Client: This site mixes exposed valines and a proline with arginines and acidic side chains. How does a nanobody cover the greasy patches while satisfying the charges beside them?

The target, a phage head-tail joining protein from Actinomycetes: MFFFDSLVRVRAGTRTDRGGNTVPDWSADKVVRVPVGQLNIQPSSQAEGSSTSSGAADPTRTAVVTGWRVQSAEGTRPDITAADRLEWRGMVLEVEGEVAEWSDPLTGAVHHVEFTMTRATG

The starting nanobody: QVQLQESGGGLVQAGGSLRLSCAASGSISSFDLVGWYRQAPGKQRELVAHSFSGGSTNYADSVKGRFTISRDNAKNTVYLQMNSLKPEDTAVYYCNAMSYRNEGLADDYWGQGTQVTVSS

In silico complex, binder last:
Amino acid sequence: MFFFDSLVRVRAGTRTDRGGNTVPDWSADKVVRVPVGQLNIQPSSQAEGSSTSSGAADPTRTAVVTGWRVQSAEGTRPDITAADRLEWRGMVLEVEGEVAEWSDPLTGAVHHVEFTMTRATG
Amino acid sequence: QVQLQESGGGLVQAGGSLRLSCAASGSISSFDLVGWYRQAPGKQRELVAHSFSGGSTNYADSVKGRFTISRDNAKNTVYLQMNSLKPEDTAVYYCNAMSYRNEGLADDYWGQGTQVTVSS
Repeated sequence: MFFFDSLVRVRAGTRTDRGGNTVPDWSADKVVRVPVGQLNIQPSSQAEGSSTSSGAADPTRTAVVTGWRVQSAEGTRPDITAADRLEWRGMVLEVEGEVAEWSDPLTGAVHHVEFTMTRATG
Repeated sequence: QVQLQESGGGLVQAGGSLRLSCAASGSISSFDLVGWYRQAPGKQRELVAHSFSGGSTNYADSVKGRFTISRDNAKNTVYLQMNSLKPEDTAVYYCNAMSYRNEGLADDYWGQGTQVTVSS
């Protein structure tokens, strides 16, 4: 497995709303962006591609990638959390579920992380 | 304080080419990432191309095969060669550079933008 992929992690800043609560701030001047390298990014989920909805018979069923699995290289623990967004291949993506940390069974140290990411809708 | 200055934008007919330049006030070999983003009127800023210090590149699917990001470390300049331009490529193009500082932090520098307009 090769680890040639890279992306940008985007983390919200914070702001105080009208009720005094601390909430995420995704504005461009408040987000914190960090480059992350040494990744393997692969398709992990697909949906049926677009089909005609005009009442015609379904002309084709093509797989459209809807999610990607990310694995970091051995000995790396990129600072990515489930609340972060990711910039990759012209897309803004979100972590689906949790970021799994895998330990080296010999040392107990973090060996790598894995997660799934999907397109953010906004 | 790093400053980025874009140049090379302008008006071009569809099918034409432009080369954008981004001059940095510091050494570009020290950045973990250099890249180009674009923003069309009424749209969100989107990634066009990244060049990572480890040698990997990342292109938006809409520009693959047409656009090429490159670096000239001696001139501290990042380039975006844009070929086979389409009206959909019309946008303000921004240069971006990032340096990792430590856990959870990076320096994130942006240029002021250069207009690219592709006429049909």

Consultant: We can compare each variant with its parent, the best design so far, numbering sequentially along each chain without an antibody scheme. Every structure and effect here is computed, not measured.

Client: How does Y to F at position 100, in CDR3, change predicted affinity?

Consultant: It probably lowers it. The tyrosine rests against target V34, and the variant has no reliable pose. No hydrogen bond is modelled for the missing hydroxyl, so the contacts leave this unexplained.

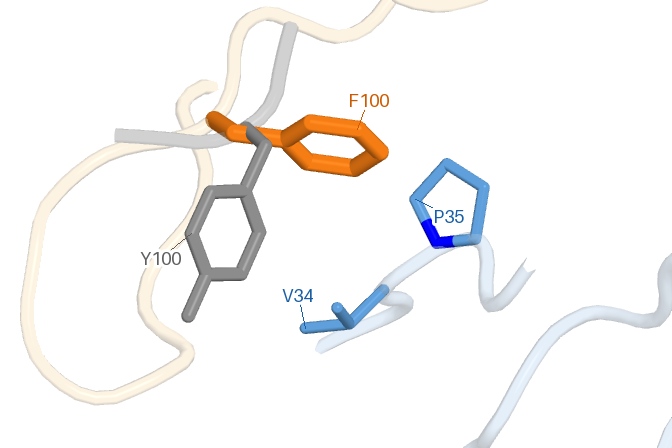
Y to F at position 100 near target V34 and P35, with the old side chain gray, the new one orange and target residues blue. These views use one predicted model apiece and draw its polar contacts as dashes; only those that persist from model to model count as bonds in the text.

Client: Where does the variant with F to L at position 52, in CDR2, and D to K at position 108, in CDR3, land?

Consultant: Below the parent, with no dependable placement predicted. Binder F52 lies against target S6 and L7, while D108 forms a salt bridge with target R33. Lysine could repel that arginine, but either substitution may be responsible.

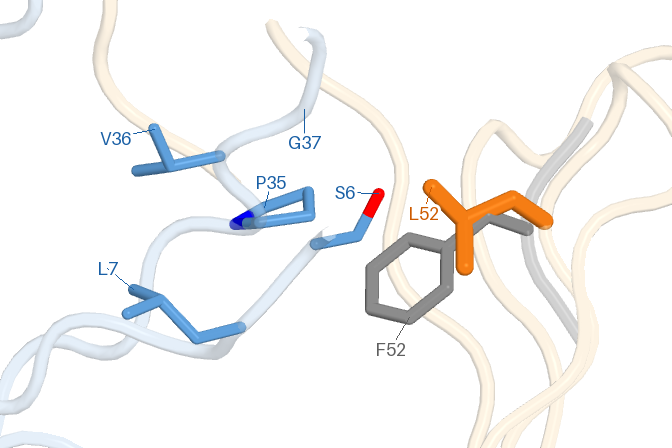
F to L at position 52, overlaid on the parent's pose, near target S6, L7 and P35.

Client: Is the variant with only D to Q at position 108 predicted to bind weaker or stronger?

Consultant: Weaker, most likely, and its modelled pose is uncertain. Glutamine can hydrogen-bond but is neutral, which suggests target R33 needs a charged partner.

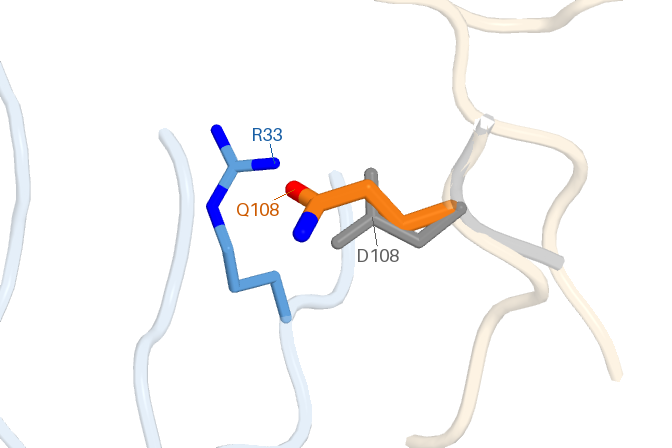
D to Q at position 108, overlaid on the parent's pose, beside target R33.

Client: What do F to Y at position 52 and N to F at position 58, both in CDR2, do to computed affinity?

Consultant: They probably reduce it, and no convincing pose emerges. Binder N58 hydrogen-bonds to the backbone of target R89, which a phenylalanine side chain cannot do. The added hydroxyl at 52 could also contribute.

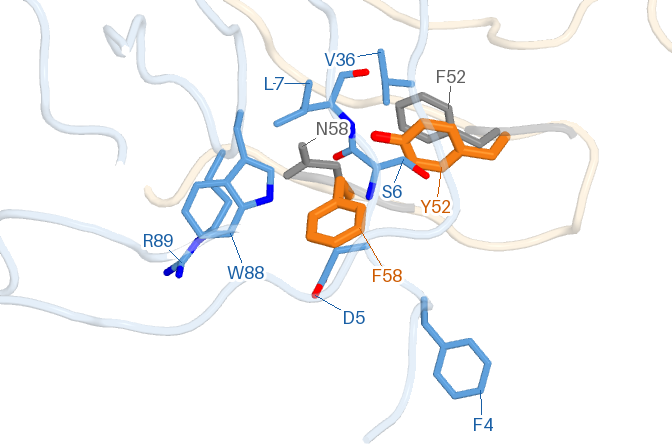
F to Y at position 52 and N to F at position 58, overlaid on the parent's pose, near target S6, L7 and R89.

Client: Where do F to M at position 52 and M to G at position 98, in CDR3, leave us?

Consultant: Below the parent in the prediction, without a trustworthy pose. Binder M98 covers target R33, V34 and P35, and glycine offers no side chain for that. Position 52 loses its ring too, so the causes are entangled.

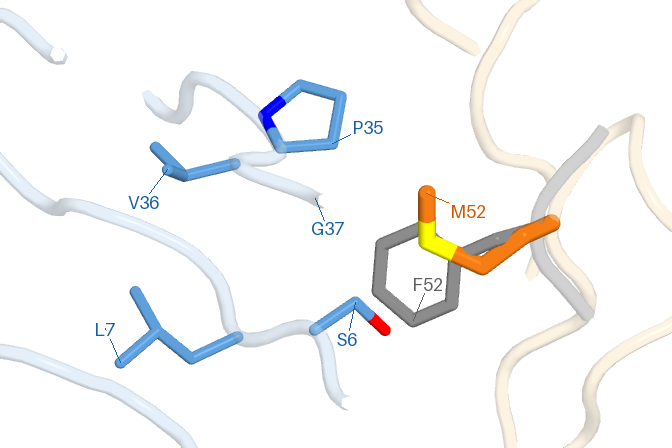
F to M at position 52 near target S6, L7 and P35.

Client: With D to L at position 108, is the expected binding weaker or stronger?

Consultant: Likely weaker, with no settled pose predicted. Leucine resembles aspartate in shape but cannot form the salt bridge to target R33, again pointing to charge.

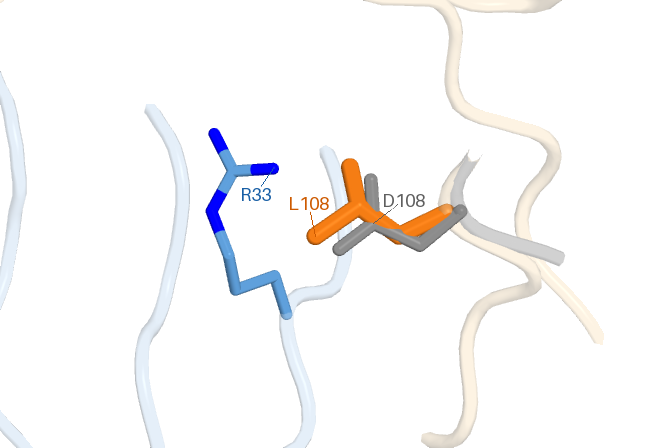
D to L at position 108, overlaid on the parent's pose, beside target R33.

Client: How does L to M at position 33, in CDR1, affect modelled affinity?

Consultant: It probably raises it substantially, and this becomes the parent. The leucine sits against target P35, whereas methionine only grazes V8, R33 and P35. Elsewhere, binder L47 gains contact with target W88, binder M98 reaches target V8, and binder K64 no longer sits near the like-charged target R89. The flexible methionine may let the whole interface settle.

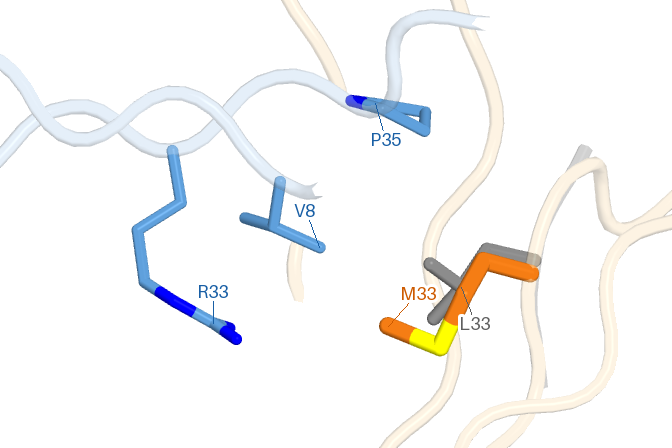
L to M at position 33 near target V8, R33 and P35.

Client: Where does M to L at position 98 with G to H at position 104, both in CDR3, land?

Consultant: Above the parent in the prediction, so both carry forward. Leucine keeps target V8, R33 and P35 covered but releases V34. The glycine only skims the target, while histidine lies against target D79 and hydrogen-bonds to it. That polar pairing is a plausible gain, though neither substitution is isolated.

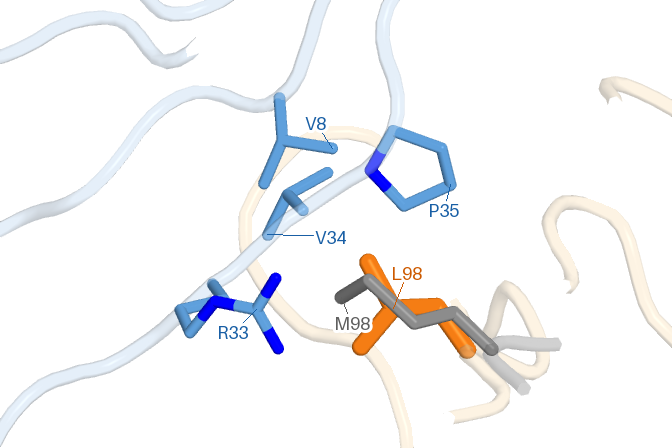
M to L at position 98 near target V8, R33, V34 and P35.

Client: Would the variant with L to Y at position 105, in CDR3, be expected to bind weaker or stronger?

Consultant: Probably neither, so leucine stays. Both side chains merely brush target V32 and V34, and the ring apparently finds nothing more to cover.

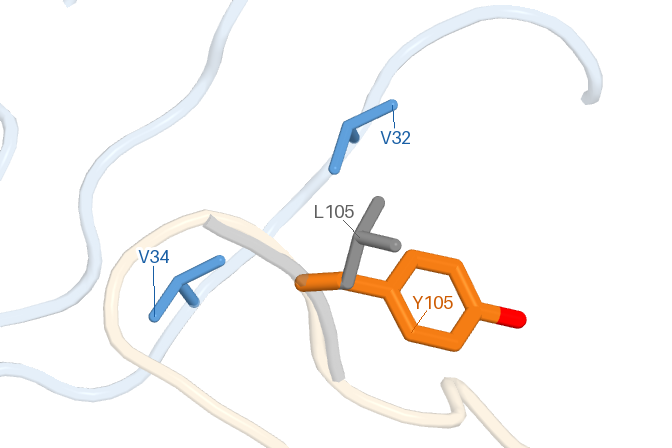
L to Y at position 105 near target V32 and V34.

Client: How do N to Y at position 96, in CDR3, and D to N at position 108 change predicted affinity?

Consultant: They probably lower it sharply, leaving no credible pose. In the parent, N96 hydrogen-bonds to target R33 and D108 pairs with its charge. Both partners change together, so their shares are unknown.

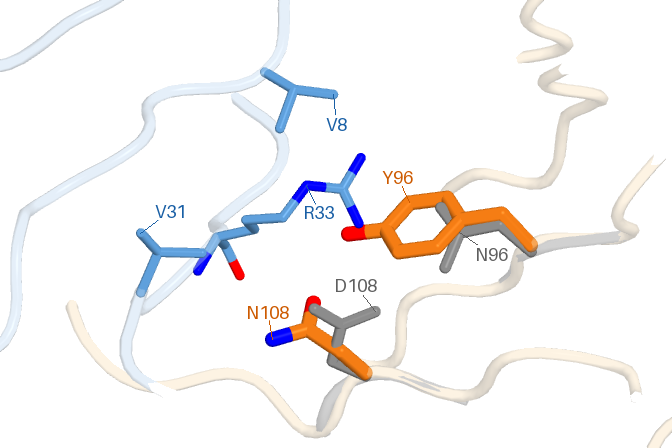
N to Y at position 96 and D to N at position 108, overlaid on the parent's pose, near target V8, V31 and R33.

Client: Where does L to E at position 98 land?

Consultant: Far below the parent, and the prediction cannot place it confidently. Target R33 is close, but the leucine also lies against V8 and P35. Burying a carboxylate there likely costs more than any attraction repays.

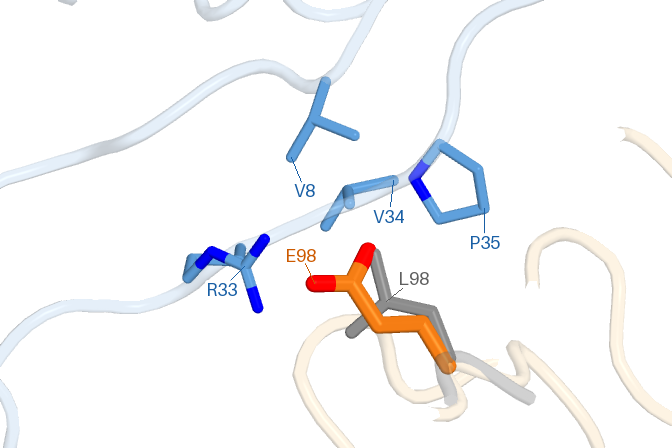
L to E at position 98, overlaid on the parent's pose, near target V8, R33, V34 and P35.

Client: Is the variant with Y to W at position 100 predicted to bind weaker or stronger?

Consultant: Roughly equally, by prediction, so the parent stays. Tyrosine now contacts target V34 and P35, and tryptophan keeps only P35. Binder N58 gains a hydrogen bond to target W88, but binder S56 loses one to target S6, and binder K64 nears target R89 again. These shifts may cancel.

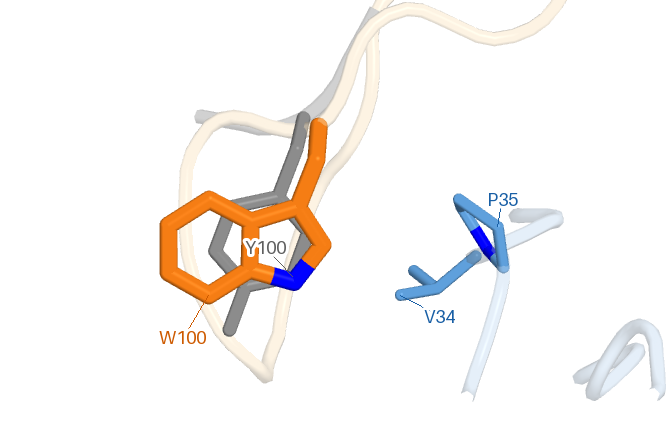
Y to W at position 100 near target V34 and P35.

Client: What does F to V at position 52 do to computed affinity?

Consultant: It probably cuts it severely. In this parent the ring spans target S6, L7, V8 and P35, while valine scarcely reaches S6. Binder M33 gains contact with P35, but binder D32 and Y100 lose it, and the S56 hydrogen bond goes. Valine seems too short to support this region.

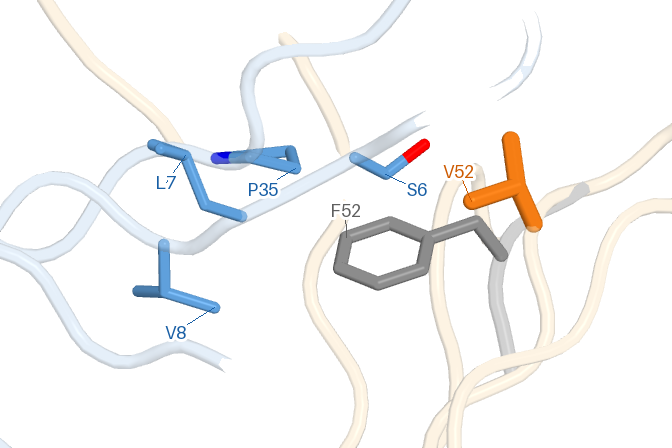
F to V at position 52 near target S6, L7, V8 and P35.

Client: Where does S to P at position 56, in CDR2, with Y to W at position 100 land?

Consultant: Above the parent in predicted binding, and both are kept. Proline trades serine's hydrogen bond to target S6 for packing against D5 and S6. Tryptophan again contacts P35, and a few other packing contacts lapse. Since tryptophan alone is about neutral, proline likely supplies the gain, perhaps by stiffening the loop.

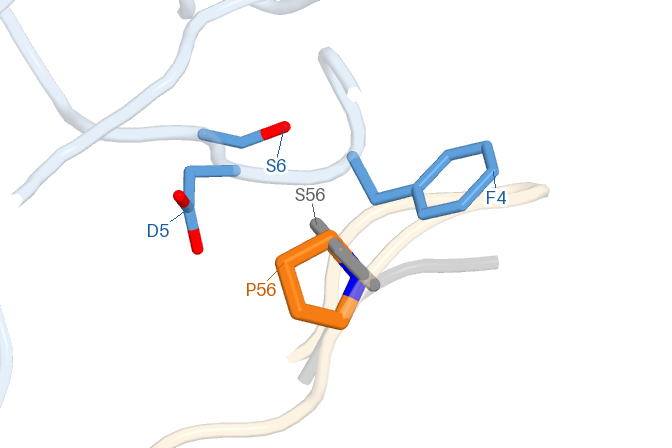
S to P at position 56 near target F4, D5 and S6.

Client: Would the variant with N to S at position 96 and A to V at position 106, in CDR3, be expected to bind weaker or stronger?

Consultant: Much weaker, most likely, with no reliable pose predicted. Serine may fall short of asparagine's hydrogen bond to target R33, and valine may crowd target V34 where alanine fits. Either could explain it.

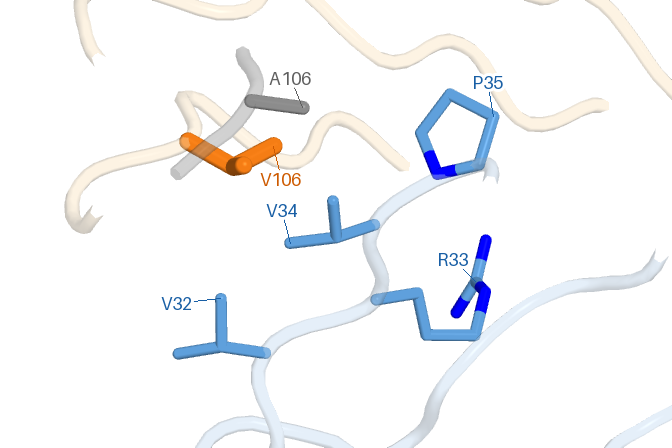
A to V at position 106 near target V32, R33, V34 and P35.

Client: Which design is best overall?

Consultant: The one carrying M33, P56, L98, W100 and H104. Its modelled interface is confident, and it is predicted to bind far better than the start.

Its sequence: QVQLQESGGGLVQAGGSLRLSCAASGSISSFDMVGWYRQAPGKQRELVAHSFSGGPTNYADSVKGRFTISRDNAKNTVYLQMNSLKPEDTAVYYCNALSWRNEHLADDYWGQGTQVTVSS

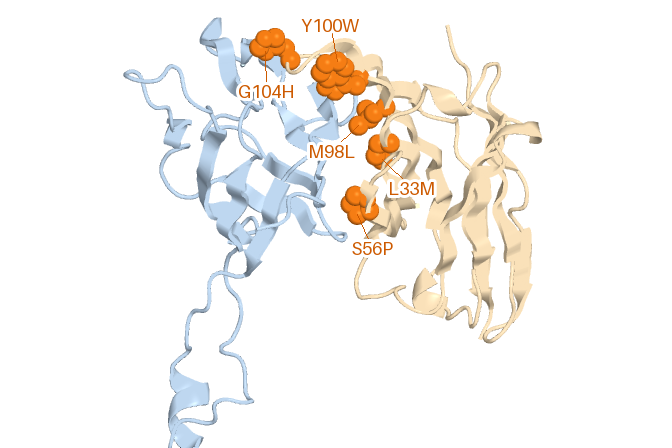
The final complex, with the target pale blue, the binder pale orange and side chains that differ from the start as orange spheres.

Client: So what does this target want from a binder?

Consultant: The predictions favor polar partners around target R33: an acid at binder position 108, with hydrogen bonds from N96 and framework Y37. The patch around target V8 and P35 suits phenylalanine at 52, leucine at 98 and tyrosine or tryptophan at 100, with methionine nearby at 33. At the edges, binder P56 meets target D5 and S6, H104 bonds to target D79, and D61 pairs with target R89.

They argue against neutralizing 108, putting an acid at 98, shrinking 52 or using phenylalanine at 100. Replacing N58 or N96, or enlarging A106, also looks risky, though that evidence comes only from paired substitutions.